Researcher: This site on the phosphocarrier protein HPr from Collinsella sets exposed leucines and methionines beside serines and charged residues. How can a nanobody cover the greasy part while satisfying its polar rim?

The target is: MYSKTTTIVNASGLHARPAAVFAKQAGAYESKVTIRNITKASSALDATSMLSIMMLAAKQGDEVEIAAEGADEEKAVDELVQLLEDGCGE

The starting nanobody is: EVQLVESGGGLVQTGGSLRLSCTASGSISRFNPMGWYRQVPGTQYELVAGIIGSTPVKYEDSVKGRFTISRDNAKNTLYLQMNSLKPEDTGMYYCAGRLKVTKGDSWGQGTQVTVSS

Here is the predicted structure of the unmutated complex.
Amino acid sequence: MYSKTTTIVNASGLHARPAAVFAKQAGAYESKVTIRNITKASSALDATSMLSIMMLAAKQGDEVEIAAEGADEEKAVDELVQLLEDGCGE
Amino acid sequence: EVQLVESGGGLVQTGGSLRLSCTASGSISRFNPMGWYRQVPGTQYELVAGIIGSTPVKYEDSVKGRFTISRDNAKNTLYLQMNSLKPEDTGMYYCAGRLKVTKGDSWGQGTQVTVSS
């Protein structure tokens, strides 16, 4: 198990477009990847699910945790945190 | 192939109520989490309410206190009770869920809710 936290930078939060980008990349790893909204005290949800990511209701400035368990867990978490910090292409 | 189907939308005056229902072609218990999402004209999809198991976990800030999500596996139905409706609640409302066994999100076709002044 490996995890890191980061802050949501998107002005409109993890809305449909950034949620889809994140979910697609999260699905590319061997590890099981979850995401939760620390600021809003959510449970951890499947990071490969666009609808689950939107359920986090993560707004700009919210802190989120990315966790992964598997052979590529460190790569998965580090790259997904970077993707969030880059604004998921926005 | 499991399909979600919404119903209960319609035209209602400001201050009115609607109850949306979502049923599955199979068993709704195959989904976790589930939620109601909407697209208000000119916007992207937004979460309205989410539920994990039978426990509501999130409401969009503008609907909190007015909307209630609930799940009744015995009736094979996910509900959204919408009270004190406002014109800004006008939009297409979608039921969605994550299949527990397979990867995949399932979305319904949507039901229109229109709130008049």

Modeller: Every structure here, and every gain, loss or tie, is a computed estimate, with nothing measured. Numbering runs sequentially along each chain, without an antibody scheme. Mutated residues are always the binder's. Initially, its framework Tyr37 and Leu47 cover HPr's helical Leu51, Met54 and Met55, while CDR3 meets the neighbouring loop.

Researcher: Take M34I/A96W. Met34 in CDR1 grazes HPr's Met55, and Ala96 in CDR3 grazes its Leu51. Does the binder become less sticky?

Modeller: Yes, far less, by prediction, with no reliable pose. Tryptophan may be too bulky there, though neither mutation is isolated.

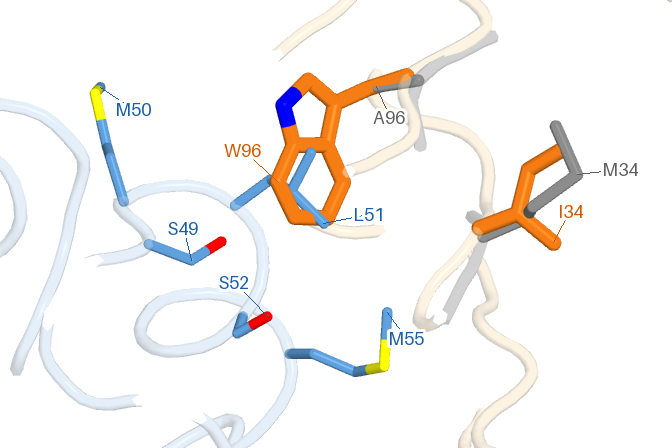
M34I/A96W overlaid on the earlier pose near HPr's Leu51 and Met55, with old side chains gray, new ones orange and target residues blue. Throughout, dashed lines are the polar contacts of just the one model drawn; the discussion ignores those that don't recur across predictions.

Researcher: Pro33 in CDR1 rests on HPr's Met55, and Lys58 in CDR2 on its Lys40 and Ala57. Would P33V/K58Q bind any differently?

Modeller: Yes, more strongly in the model, making it the current lead. Val33 keeps the Met55 contact, and Gln58 keeps Ala57 alone. Removing a positive charge beside Lys40 may help, but valine could contribute too.

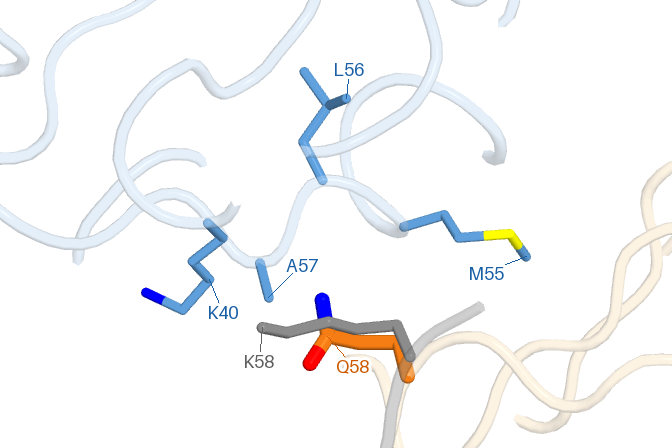
K58Q with HPr's Lys40 and Ala57.

Researcher: Does M34I/A96L/G97W gain or lose affinity? Met34 skims HPr's Met55, while Ala96 and Gly97 skim its Leu51.

Modeller: It loses much predicted affinity and has no dependable pose. Enlarging two adjacent small residues plausibly crowds Leu51.

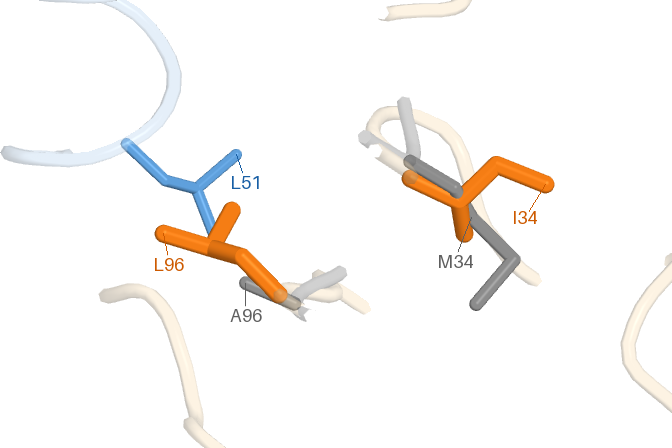
M34I and A96L overlaid on the earlier pose by HPr's Leu51.

Researcher: G35N/G50R/G97L replaces a glycine in each CDR, the first two brushing HPr's Met55 and the third its Leu51. Less sticky?

Modeller: Yes, much less, as modelled, and placement is uncertain. These glycines may leave room for the target's helix.

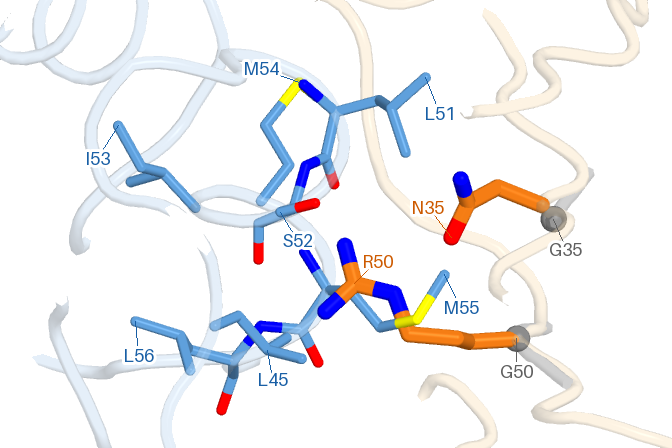
G35N and G50R overlaid on the earlier pose around HPr's Leu51 and Met55.

Researcher: Asp105 in CDR3 hydrogen-bonds to HPr's Ser49 and the backbone of Met50 and Leu51; Met34 and Gly97 make only glancing contact. Would M34Y/G97A/D105Y bind differently?

Modeller: Yes, far more weakly by prediction, without a trustworthy pose. Aspartate suits backbone amides at a helix's start, so its removal is one suspect, added bulk another.

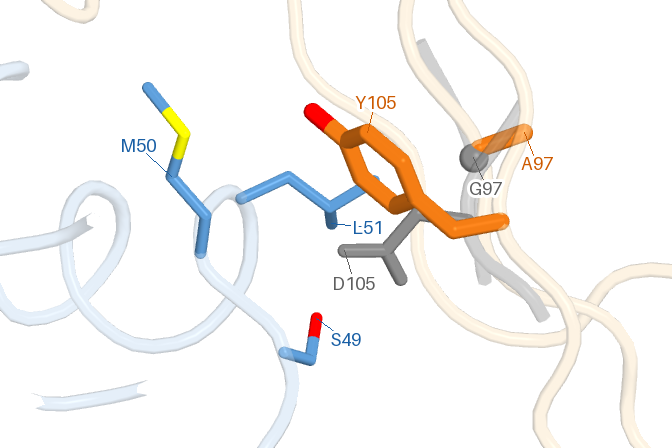
G97A and D105Y overlaid on the earlier pose by HPr's Ser49, Met50 and Leu51.

Researcher: Arg30 in CDR1 has no stable contact, and Ile52 in CDR2 grazes HPr's Ser43, Leu45 and Met55. Does R30D/I52D gain or lose affinity?

Modeller: It loses predicted affinity. Neither aspartate finds a steady partner, so the new charges apparently earn nothing here.

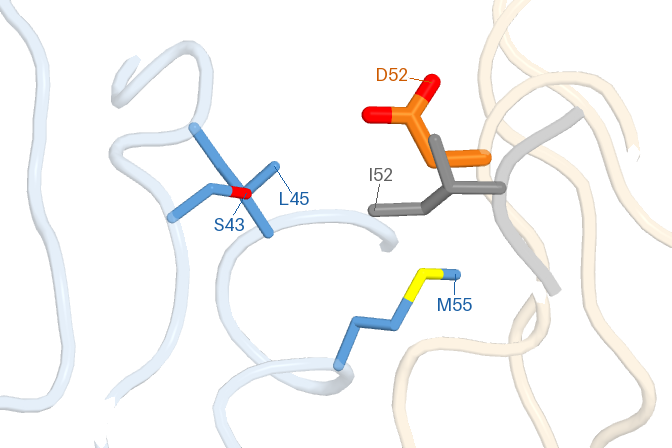
I52D with HPr's Ser43, Leu45 and Met55.

Researcher: I52D/R98Y replaces that isoleucine and CDR3's Arg98, which salt-bridges HPr's Asp46, hydrogen-bonds to Thr48 and touches Ser49. Less sticky?

Modeller: Yes, far less in the model. Tyr98 hydrogen-bonds to Asp46 and lies against it and Ser49, while Asp52 has no lasting contact. Here, that may not repay the lost salt bridge.

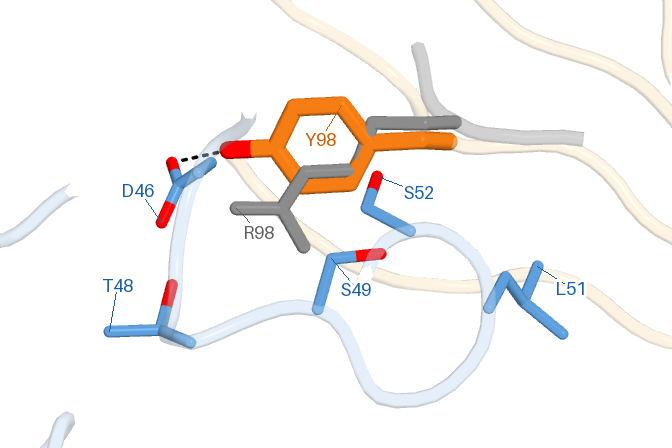
R98Y with HPr's Asp46, Thr48 and Ser49.

Researcher: CDR3's Gly97 and Ser106 both brush HPr's Leu51. Would G97E/S106P bind differently?

Modeller: Yes, the prediction is much weaker binding and no settled pose. Charge beside leucine, or proline distorting the loop, could explain it.

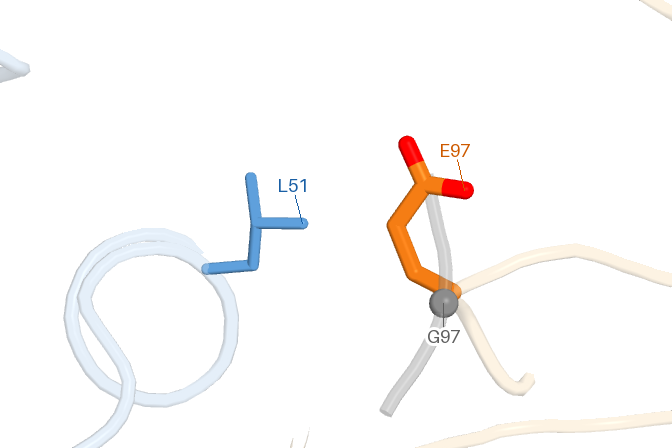
G97E with HPr's Leu51.

Researcher: Val33 sits on HPr's Met55, which Ile52 skims along with Ser43 and Leu45. Does V33G/I52F gain or lose affinity?

Modeller: It loses heavily in computed affinity, with no convincing pose. Glycine removes hydrophobic cover that a ring elsewhere may not replace.

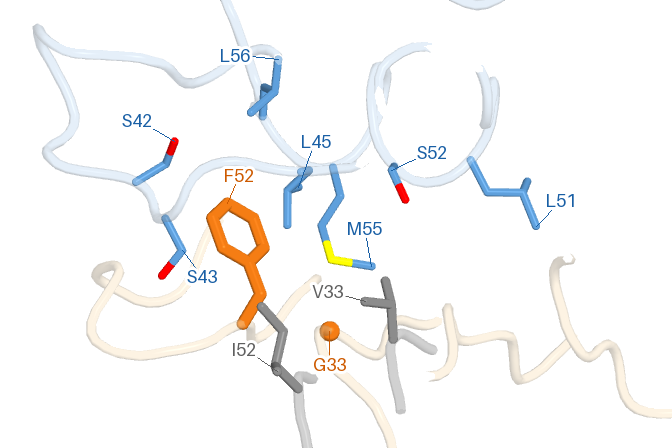
V33G/I52F with HPr's Leu45 and Met55.

Researcher: R98Y/D105L replaces the partners of HPr's Asp46 and Ser49. Less sticky?

Modeller: Yes, far less by prediction, and the pose is unreliable. Removing both charged anchors together probably leaves the polar rim poorly satisfied.

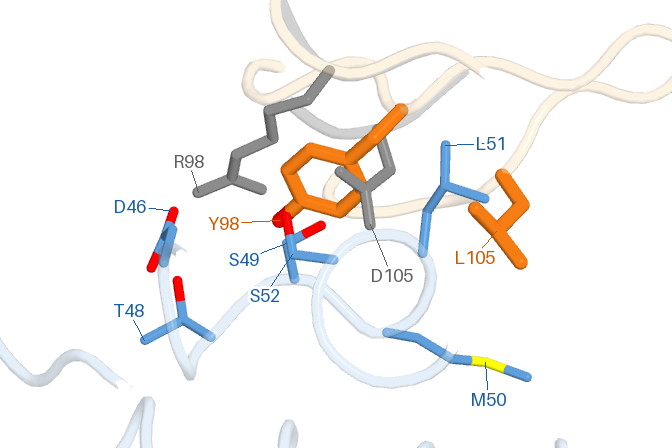
R98Y/D105L with HPr's Asp46, Ser49 and Leu51.

Researcher: Would I52D alone bind differently, giving up those light contacts with HPr's Ser43, Leu45 and Met55?

Modeller: Yes, more weakly, as modelled. Asp52 merely grazes Ser43, so it likely sheds water without gaining a hydrogen bond.

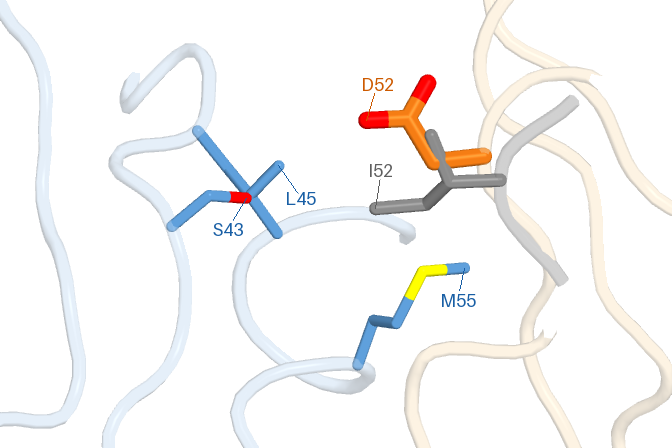
I52D beside HPr's Ser43, Leu45 and Met55.

Researcher: CDR2's Ile51 brushes HPr's Met55, and Arg98 still pairs with its Asp46. Does I51Y/R98Y gain or lose affinity?

Modeller: It gains predicted affinity and becomes the current lead. Tyr98 hydrogen-bonds to Asp46, and Tyr51 hardly reaches Met55. The binder's Val33 gains HPr's Leu45 and Ser52, and Tyr37 gains Met55, while Val57 and Gln58 lose contacts. Since earlier R98Y combinations fare badly, Tyr51 may help by reseating the loops.

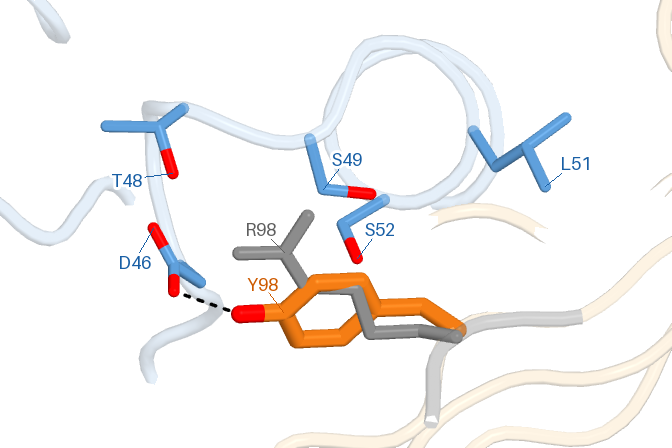
R98Y beside HPr's Asp46, Ser49 and Leu51.

Researcher: With N32M/Y51I, CDR1's Asn32 has no steady contact to give up, and Tyr51 only skims HPr's Met55. Less sticky?

Modeller: Yes, much less in the model. Met32 finds no partner and Ile51 still skims Met55. Val57 and Gln58 regain their contacts, but Val33 loses HPr's Leu45, Leu51 and Ser52. That fits an indirect role for Tyr51, although N32M may share responsibility.

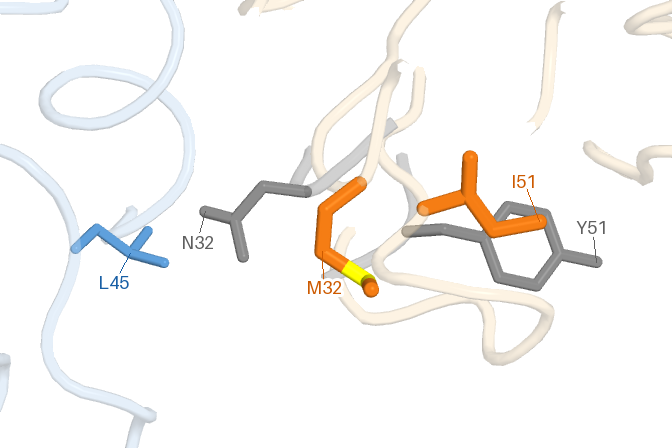
N32M/Y51I with HPr's Leu45.

Researcher: Met34 grazes HPr's Met55, while CDR2's Pro56 and CDR3's Lys100 touch nothing consistently. Would M34I/P56N/K100R bind differently?

Modeller: Yes, more strongly by prediction, so this is the current lead. Ile34 still grazes, Asn56 has no steady partner, and Arg100 approaches the like charge of HPr's Lys32. Gln58 gains Met55, Ala57 and a hydrogen bond to Leu56's backbone, while Asp105 loses its bonds to Ser49 and Met50. These mixed contacts don't explain the gain.

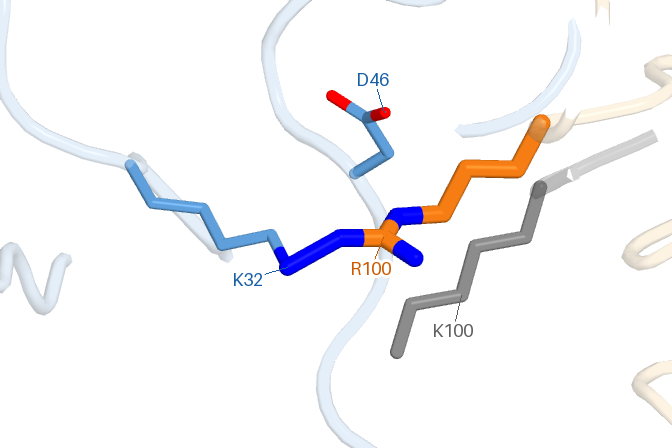
K100R with HPr's Lys32 and Asp46.

Researcher: Gly97 still brushes HPr's Leu51. Does G97W gain or lose affinity?

Modeller: It loses computed affinity. Tryptophan scarcely touches Leu51, and Val33 loses that contact, though Asp105 recovers its bond to Ser49. The ring seems to disturb packing without adding any.

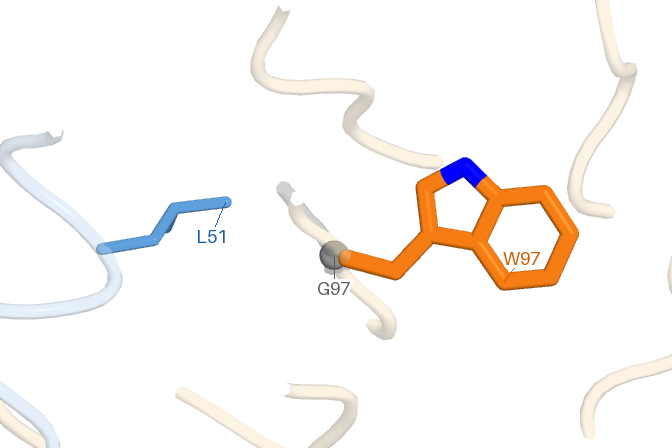
G97W with HPr's Leu51.

Researcher: Ile52 now lies against HPr's Leu45 and Met55. With I52D, is the binder less sticky?

Modeller: No, it is predicted to be stickier, and becomes the current lead. Asp52 keeps both contacts and forms hydrogen bonds with HPr's Ser43, involving side chains and backbones, although Gln58 loses its recent gains. The intervening mutations presumably position aspartate to find the partner it previously lacked.

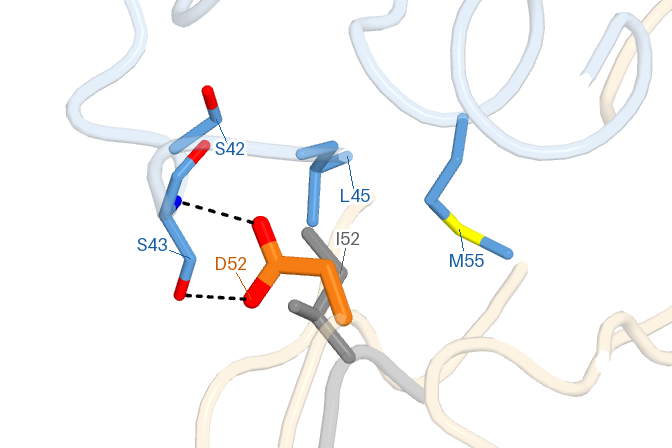
I52D with HPr's Ser42, Ser43, Leu45 and Met55.

Researcher: CDR2's Gly50 and Tyr51 both skim HPr's Met55. Would G50D/Y51F bind differently?

Modeller: Yes, far more weakly as modelled, with no secure pose. A carboxylate may fit badly beside methionine, but the missing hydroxyl could matter too.

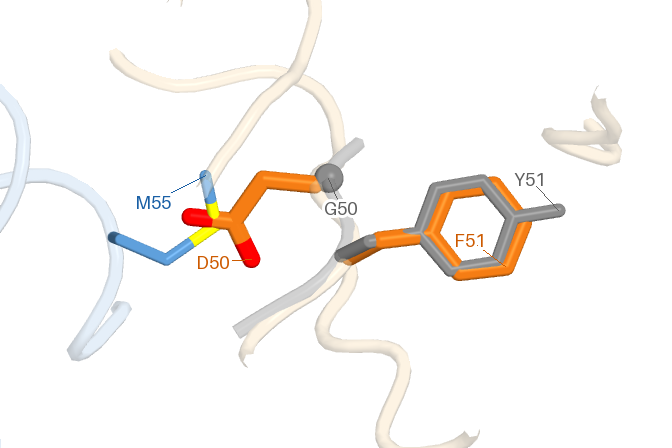
G50D/Y51F overlaid on the earlier pose by HPr's Met55.

Researcher: Does G97P, replacing the glycine that grazes HPr's Leu51, gain or lose affinity?

Modeller: It loses much predicted affinity, and placement is uncertain. Every candidate replacing Gly97 fares worse, suggesting a need for glycine's smallness or flexibility.

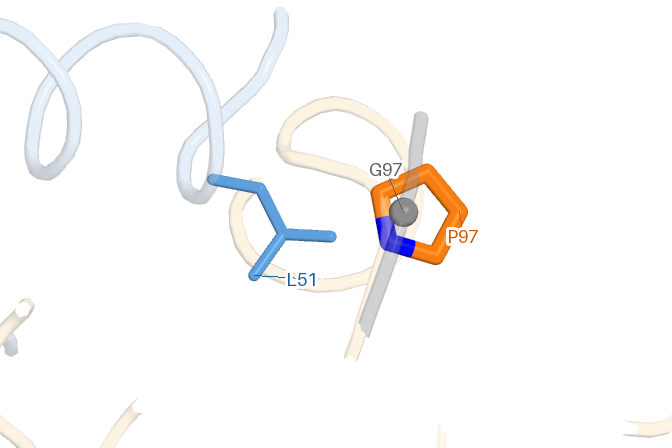
G97P overlaid on the earlier pose by HPr's Leu51.

Researcher: Asn56 now hydrogen-bonds to the backbone of HPr's Ala41. Tyr98 bonds to its Asp46 and touches Ser49 and Leu51. Is N56D/Y98F less sticky?

Modeller: Yes, less sticky by prediction. Phe98 still touches Asp46 and Ser49 but cannot hydrogen-bond. Asp56 switches to Ser43, where Asp52 loses packing and a backbone bond. The absent hydroxyl or competing aspartates could be responsible.

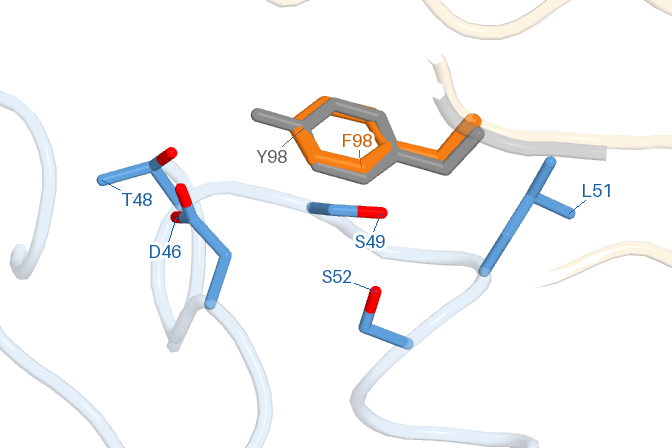
Y98F with HPr's Asp46, Ser49 and Leu51.

Researcher: Which design is best overall?

Modeller: The current lead, P33V/M34I/I51Y/I52D/P56N/K58Q/R98Y/K100R, is predicted to bind far better than the start, with a confidently modelled interface.

Its sequence is: EVQLVESGGGLVQTGGSLRLSCTASGSISRFNVIGWYRQVPGTQYELVAGYDGSTNVQYEDSVKGRFTISRDNAKNTLYLQMNSLKPEDTGMYYCAGYLRVTKGDSWGQGTQVTVSS

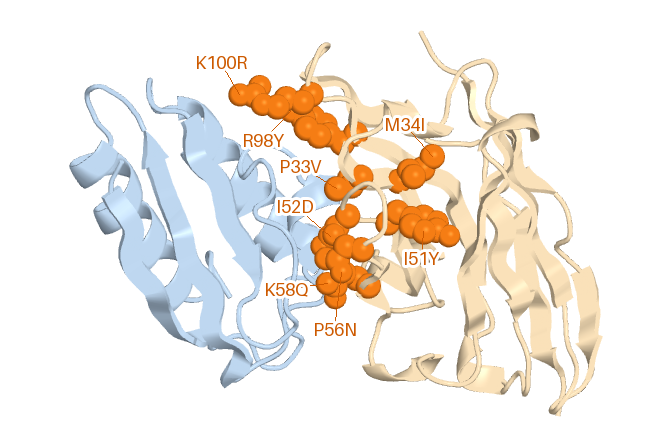
The whole final complex, with HPr pale blue, the binder pale orange and side chains differing from the start as orange spheres.

Researcher: What does this target want from a binder?

Modeller: The predictions favor hydrophobic cover from Val33, Tyr37, Leu47 and Trp107 over HPr's Leu45, Leu51, Met54 and Met55, with Tyr51 possibly supporting it indirectly.

Around that, they favor well-placed polar partners: Asp52 for HPr's Ser43, Asn56 for its Ala41 backbone, and Tyr98 and Arg100 for its Asp46. Framework Glu60 and Asp61 pair with the target's Lys59 and Lys40, while Gln44 and Tyr45 meet its His15 to Arg17 stretch. Aspartate at 52 and tyrosine at 98 appear in improved designs only with suitable neighbours.

They disfavor replacing Gly97 and, less certainly because those mutations come in groups, enlarging Gly35, Gly50 or Ala96, stripping Val33's side chain or replacing Asp105. Avoid bulk that crowds the target's helix and charges left without a partner.